Substitutions in a minibinder against groES

The target is the eukaryotic protein groES.

Target sequence: MAKRLIPLLDRVLVEKIVAPTKSVGGIILPESAVSKINEAKVLAVGPGRRAAQNGDLIPMGVKVGDSVLLPDYGGQKVDLGDKDKELFLYSDQEILGVVESN

Starting binder sequence: SRREMIRGLVETLSLMIEVLEKYLEGKDEEAERIYKEAERAYEKGPQSAKLNYFFEVVSAVRKKHKKGKKVPREQIEMLLKYVRELYDKLKALQ

Every structure and binding outcome here is a computed prediction, and none comes from measurement.

1. The first round tries L9K+L79V. Binder L9, in helix 1, rests against target Y73, and L79, in helix 4, against target L29. Introduce this pair and what you get is a decline in predicted binding, so the starting design remains the running best. The variant cannot be placed reliably on the target. A charge beside an aromatic ring or a shortened hydrophobic contact could each be responsible.

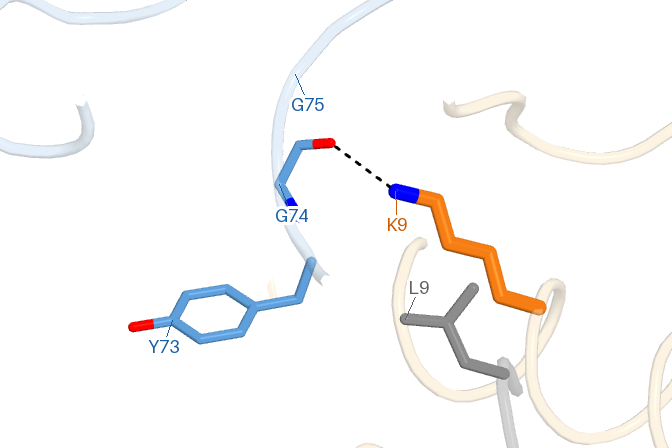
L9K beside target Y73, G74 and G75, with the old side chain gray, the new one orange and target residues blue. These views use one predicted model apiece and draw its polar contacts as dashes; the text goes by what most predictions agree on, which may be fewer bonds.

2. A49Q+K50R alters binder helix 3, where A49 touches target K16 and F88, while K50 lies against target I37 and forms a salt bridge with D72. Scoring places the modelled variant below the running best. Its position on the target is uncertain. Arginine keeps the positive charge, so the size or shape of either new side chain is a likelier cause.

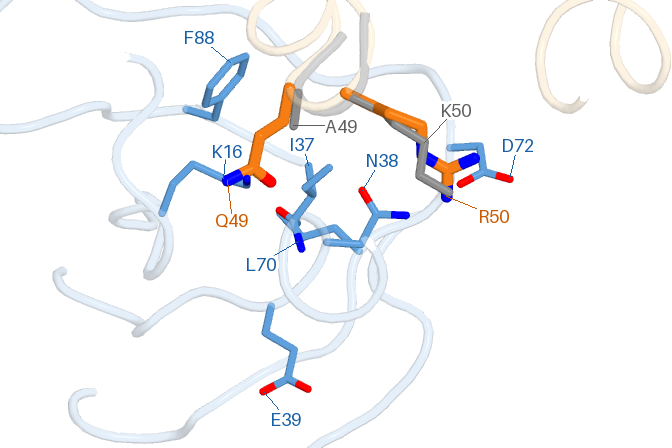
A49Q+K50R laid onto the earlier design's pose, near target K16, I37, D72 and F88.

3. In S48Y+Q75W, binder loop residue S48 grazes target D72, Y73 and F88, and Q75, in helix 4, contacts target I27 and hydrogen bonds to its backbone. With the binder so modified, its predicted affinity falls. No dependable complex emerges. Either large ring may be hard to accommodate, and the glutamine's hydrogen bond may be missed.

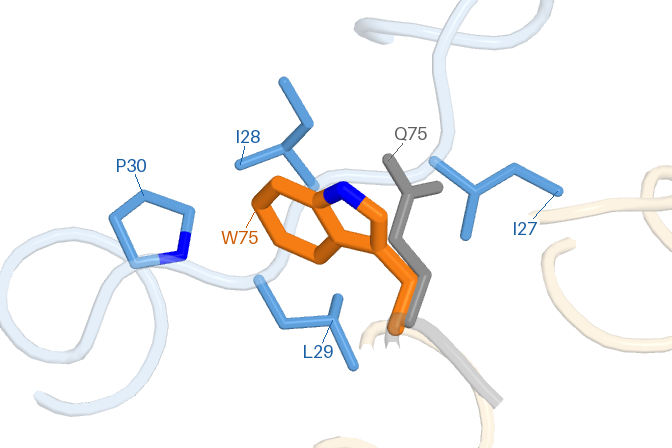
Q75W overlaid on the earlier design's pose, with target I27, I28, L29 and P30.

4. K50H+F54A replaces two binder residues in helix 3 that touch target I37, with K50 also pairing with target D72. The predicted affinity is compromised. The binding arrangement is unresolved, but histidine is mostly neutral and alanine lacks a ring, so a lost salt bridge, lost hydrophobic surface or both could account for the decline.

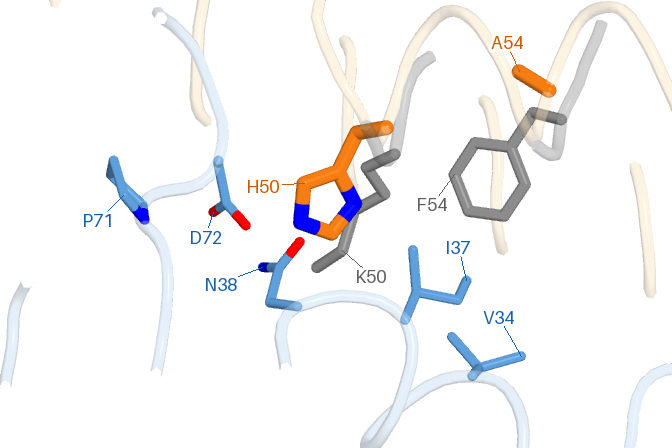
K50H+F54A laid onto the earlier design's pose, near target V34, I37, N38 and D72.

5. L86V shortens a binder leucine in helix 4 that leans on target D72. Introduce it and predicted binding declines. The variant has no trustworthy placement, but a single substitution ties the loss to this position. Valine may fail to reach the target, and its beta branching suits a helix less well.

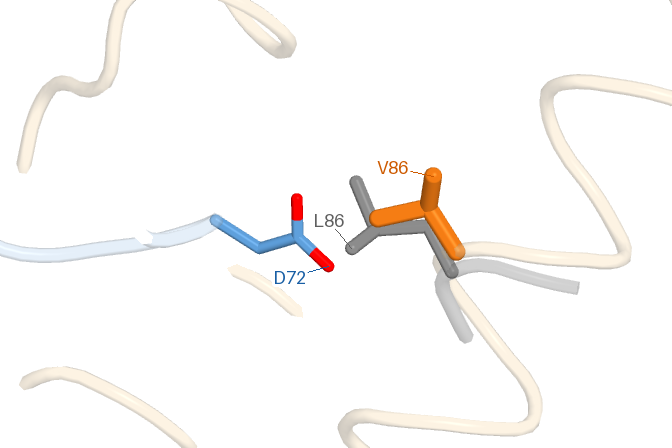
L86V beside target D72.

6. S48N+L90F changes the binder serine that lightly brushes target D72, Y73 and F88, along with a helix 4 leucine lying against target Y73. The computed ranking puts the pair below the running best. New contacts cannot be assigned with confidence. Phenylalanine might crowd the target tyrosine, or asparagine might fit the binder loop poorly.

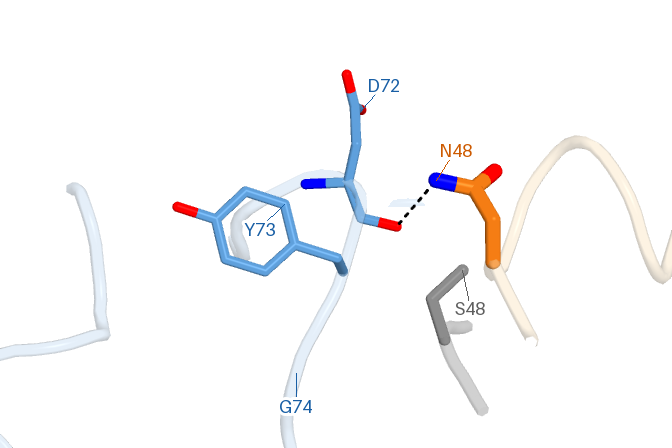
S48N near target D72, Y73 and G74.

7. E56D trims one methylene from a binder glutamate in helix 3 that touches target P20. Through this substitution the modelled affinity holds about steady, and the running best is unchanged. D56 still meets target P20 and sits near the like charge of target E86. The preserved contact may explain the tolerance, and any repulsion appears to cost little.

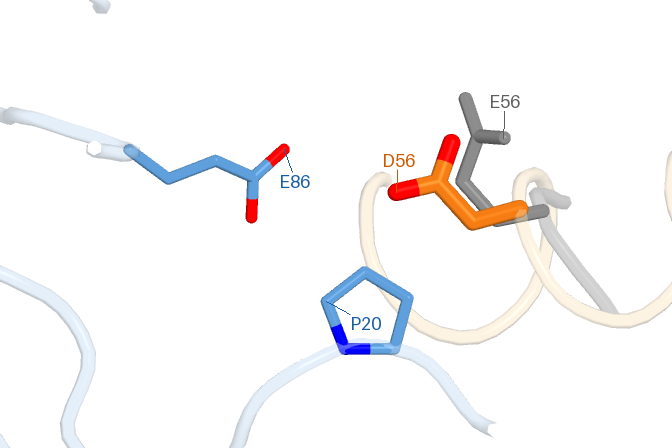
E56D with target P20 and E86.

8. Q47K+L86K puts lysines at binder loop position 47, where glutamine skims target G74, and at position 86, where leucine meets target D72. Affinity is predicted to be compromised. No reliable bound arrangement is found. Lysine near aspartate looks attractive, but this result and round 5 are both consistent with a need for leucine's shape, although Q47K may share the blame.

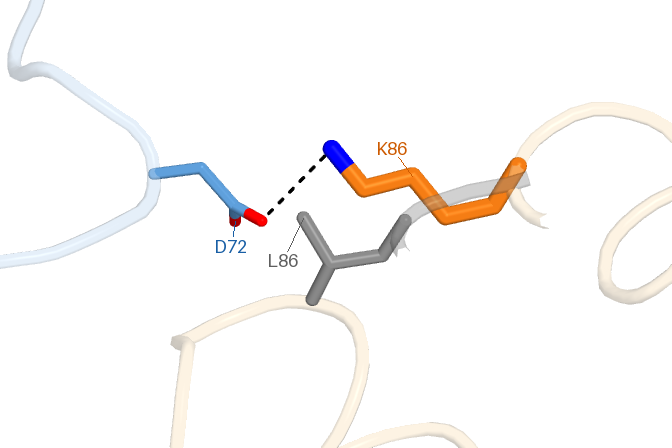
L86K beside target D72.

9. A49P changes the binder alanine at the start of helix 3, which contacts target K16 and F88. Introduce proline and what you get is an improvement in predicted binding, making this the running best. P49 stays against target F88, and its backbone accepts a hydrogen bond from target K16. Proline is often comfortable in a helix's first turn, where it may steady the backbone while offering a compact nonpolar ring.

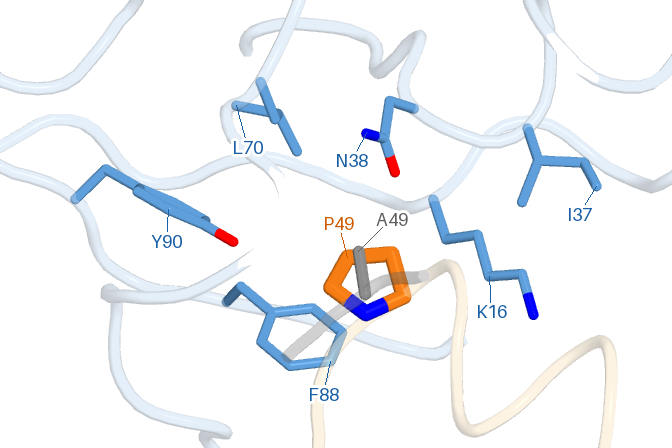
A49P among target K16, I37, N38, L70, F88 and Y90.

10. M5Q+S48T is made on the design carrying P49. Here binder M5, in helix 1, lies against target G74, and S48 has only glancing contact with target D72 and F88. Scoring places the predicted complex far above the running best, and both substitutions are carried forward. Q5 keeps the contact and hydrogen bonds to the backbone of target G74 and G75. T48 remains marginal, while binder K50 gains close contact with target D72. Glycines leave their backbone accessible to an amide side chain, which offers a plausible explanation, but the two substitutions are not tested separately.

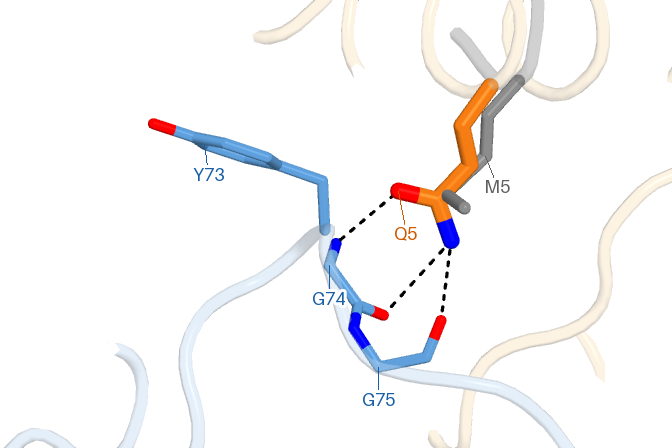
M5Q beside target Y73, G74 and G75.

11. Q5I+I6T replaces the binder glutamine bonded to target G74 and G75 and its helix 1 neighbor, which rests on target Y73. So modified, the binder's expected affinity falls sharply, and the pair is dropped. Neither new residue keeps a consistent contact, and binder N52 loses its hydrogen bond to target E86. The polarity now seems mismatched: isoleucine's side chain cannot hydrogen bond to backbone, and threonine offers the ring less nonpolar surface.

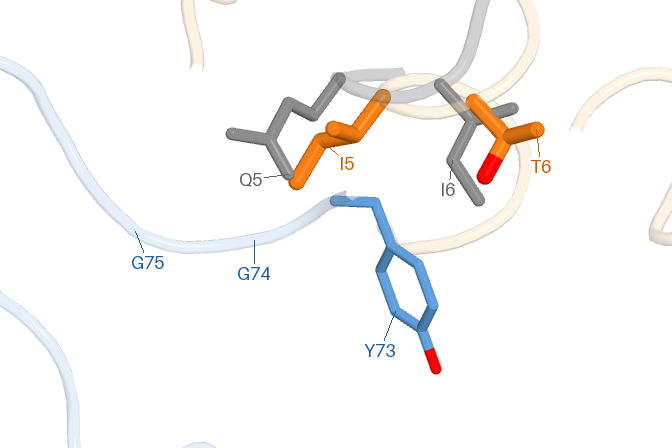
Q5I+I6T near target Y73, G74 and G75.

12. L90Q makes a polar residue of the binder leucine that sits against target Y73. Predicted affinity is severely compromised, so leucine stays. Q90 only grazes target D72 and Y73. Binder T48 gains contact with target Y73, but binder I6 loses it, Q47 loses its hydrogen bond to target K77, and K50 its packing against target D72. L90 probably helps seat the tyrosine in a hydrophobic cluster on which nearby contacts depend.

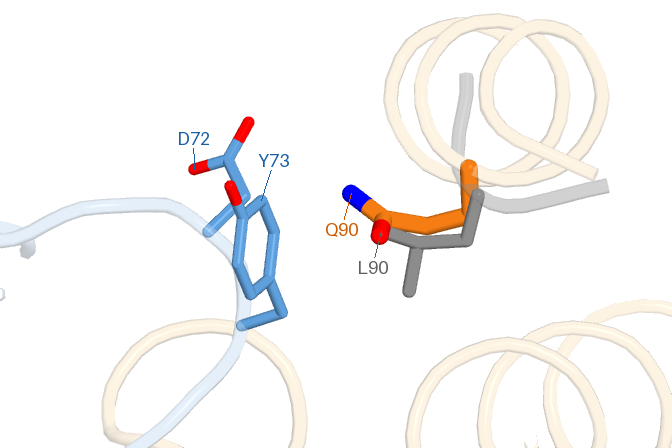
L90Q with target D72 and Y73.

13. T48Q lengthens the binder loop residue that faintly touches target D72, Y73, G74 and F88. Introduce it and the result is weaker predicted binding, so threonine stays. Q48 hydrogen bonds to target N38 and the backbone of P71 and presses on D72, while binder L79 and Y82 gain contacts with target I28 and E31, respectively. However, binder Q47 loses its bond to target K77, and binder K50 and V61 lose their packing against target D72 and I27. The longer side chain may shift the interface at a cost its new bonds do not repay.

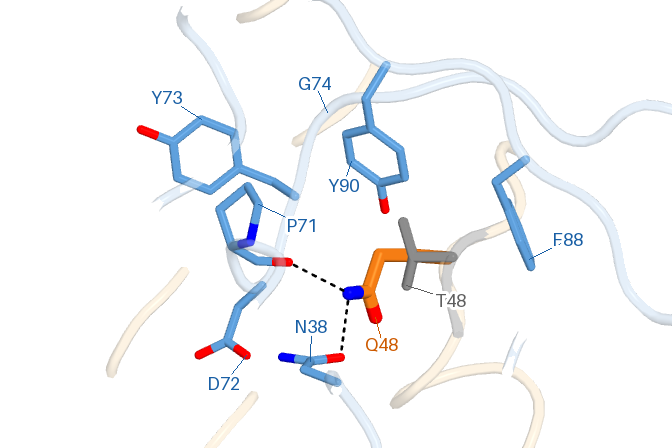
T48Q among target N38, P71, D72, Y73 and F88.

14. Q75M+K89G alters binder helix 4, where Q75 touches target I27 and K89 lies against target D72 in a salt bridge. The computed ranking is about level with the running best, which is retained. M75 still meets target I27, whereas G89 makes no lasting contact. Binder Y53 gains target K16, V18 and A19, and binder V57 leaves target L29. The salt bridge may be dispensable, or the gains may offset its loss.

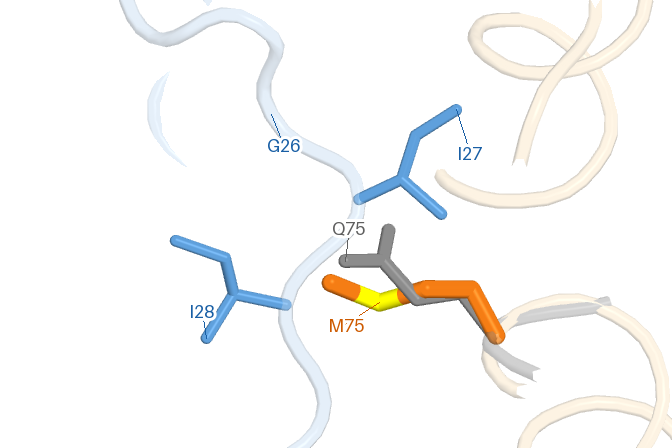
Q75M beside target G26, I27 and I28.

15. R2Y+Y53F changes binder R2, in helix 1, which touches target Y73 and forms a salt bridge with E94, and binder Y53, in helix 3, which contacts target P20, L29 and I37. Through these substitutions the predicted affinity rises, and the variant becomes the running best. Y2 lies against target Y73, G74 and E94, hydrogen bonding to the last. F53 keeps target L29 and I37 and trades P20 for K16 and V18. Binder F54 regains target I37, although P49 loses its bond to target K16 and K50 its packing against target D72. Broader aromatic contact at either site may explain the gain.

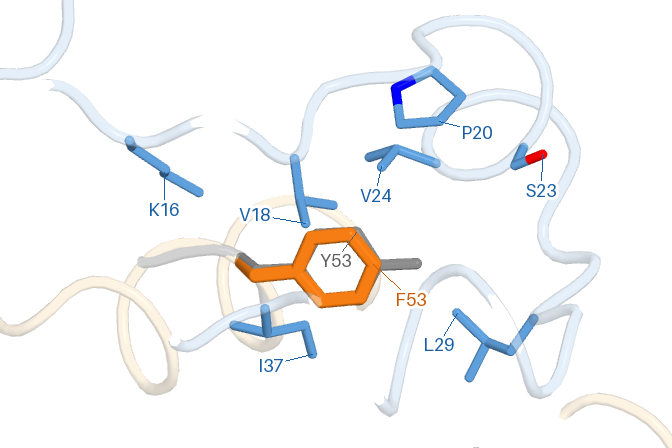
Y53F among target K16, V18, P20, L29 and I37.

16. F53Y+F54Y adds a hydroxyl to two binder rings in helix 3: F53, which touches target K16, V18, L29 and I37, and F54, which touches target I37. Predicted affinity is essentially unaltered, and the running best stands. Y53 meets target A19, P20, L29 and I37, and Y54 keeps I37. Binder P49 recovers its backbone bond to target K16, and binder V57 gains target I27. This surface seems to accept either ring, which hints, without proving it, that R2Y matters in round 15.

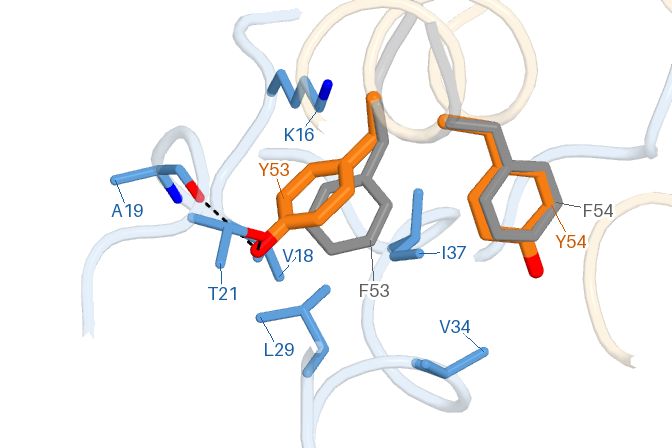
F53Y+F54Y near target K16, V18, A19, L29 and I37.

The best design overall comes from round 15 and carries R2Y+M5Q+S48T+A49P+Y53F. It is predicted to bind far better than the start, and its interface is modelled with confidence.

Final binder sequence: SYREQIRGLVETLSLMIEVLEKYLEGKDEEAERIYKEAERAYEKGPQTPKLNFFFEVVSAVRKKHKKGKKVPREQIEMLLKYVRELYDKLKALQ

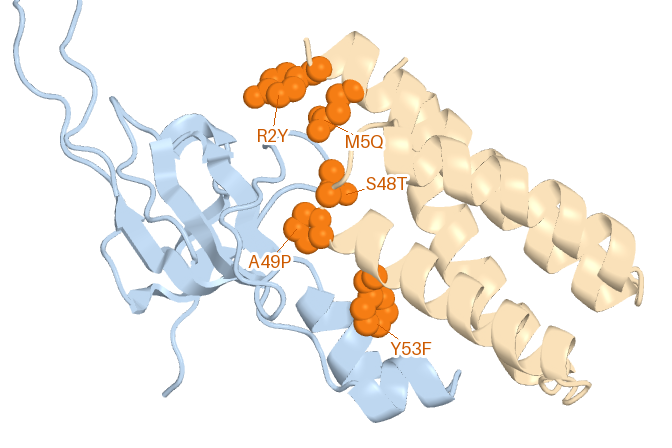
The whole final complex, with the target pale blue, the binder pale orange and side chains that differ from the start as orange spheres.

The predictions favor a binder that surrounds target Y73 with nonpolar surface, supplied by Y2, I6, L9, L90 and L93, with the clearest evidence for leucine at 90. Polar groups suit the places where they find partners: binder Q5 at the backbone of target G74 and G75, Y2 at target E94, Q47 at target K77 and N52 at target E86. Target D72 is met by binder L86 and by salt bridges from K50 and K89. Both paired changes that remove K50 fare worse, while K89 appears more negotiable.

Along binder helix 3, the predictions favor proline at 49 against target F88, a small residue just before it, and aromatic rings at 53 and 54 against target I37. Binder V61, K64 and V71 cover target I27, and L79 and Y82 cover target L29, though none of these is tested alone. The changes to avoid, by the same predictions, are polar replacements for the aliphatic residues around target Y73, valine or lysine at 86, and long or bulky side chains at 48, even when they add hydrogen bonds.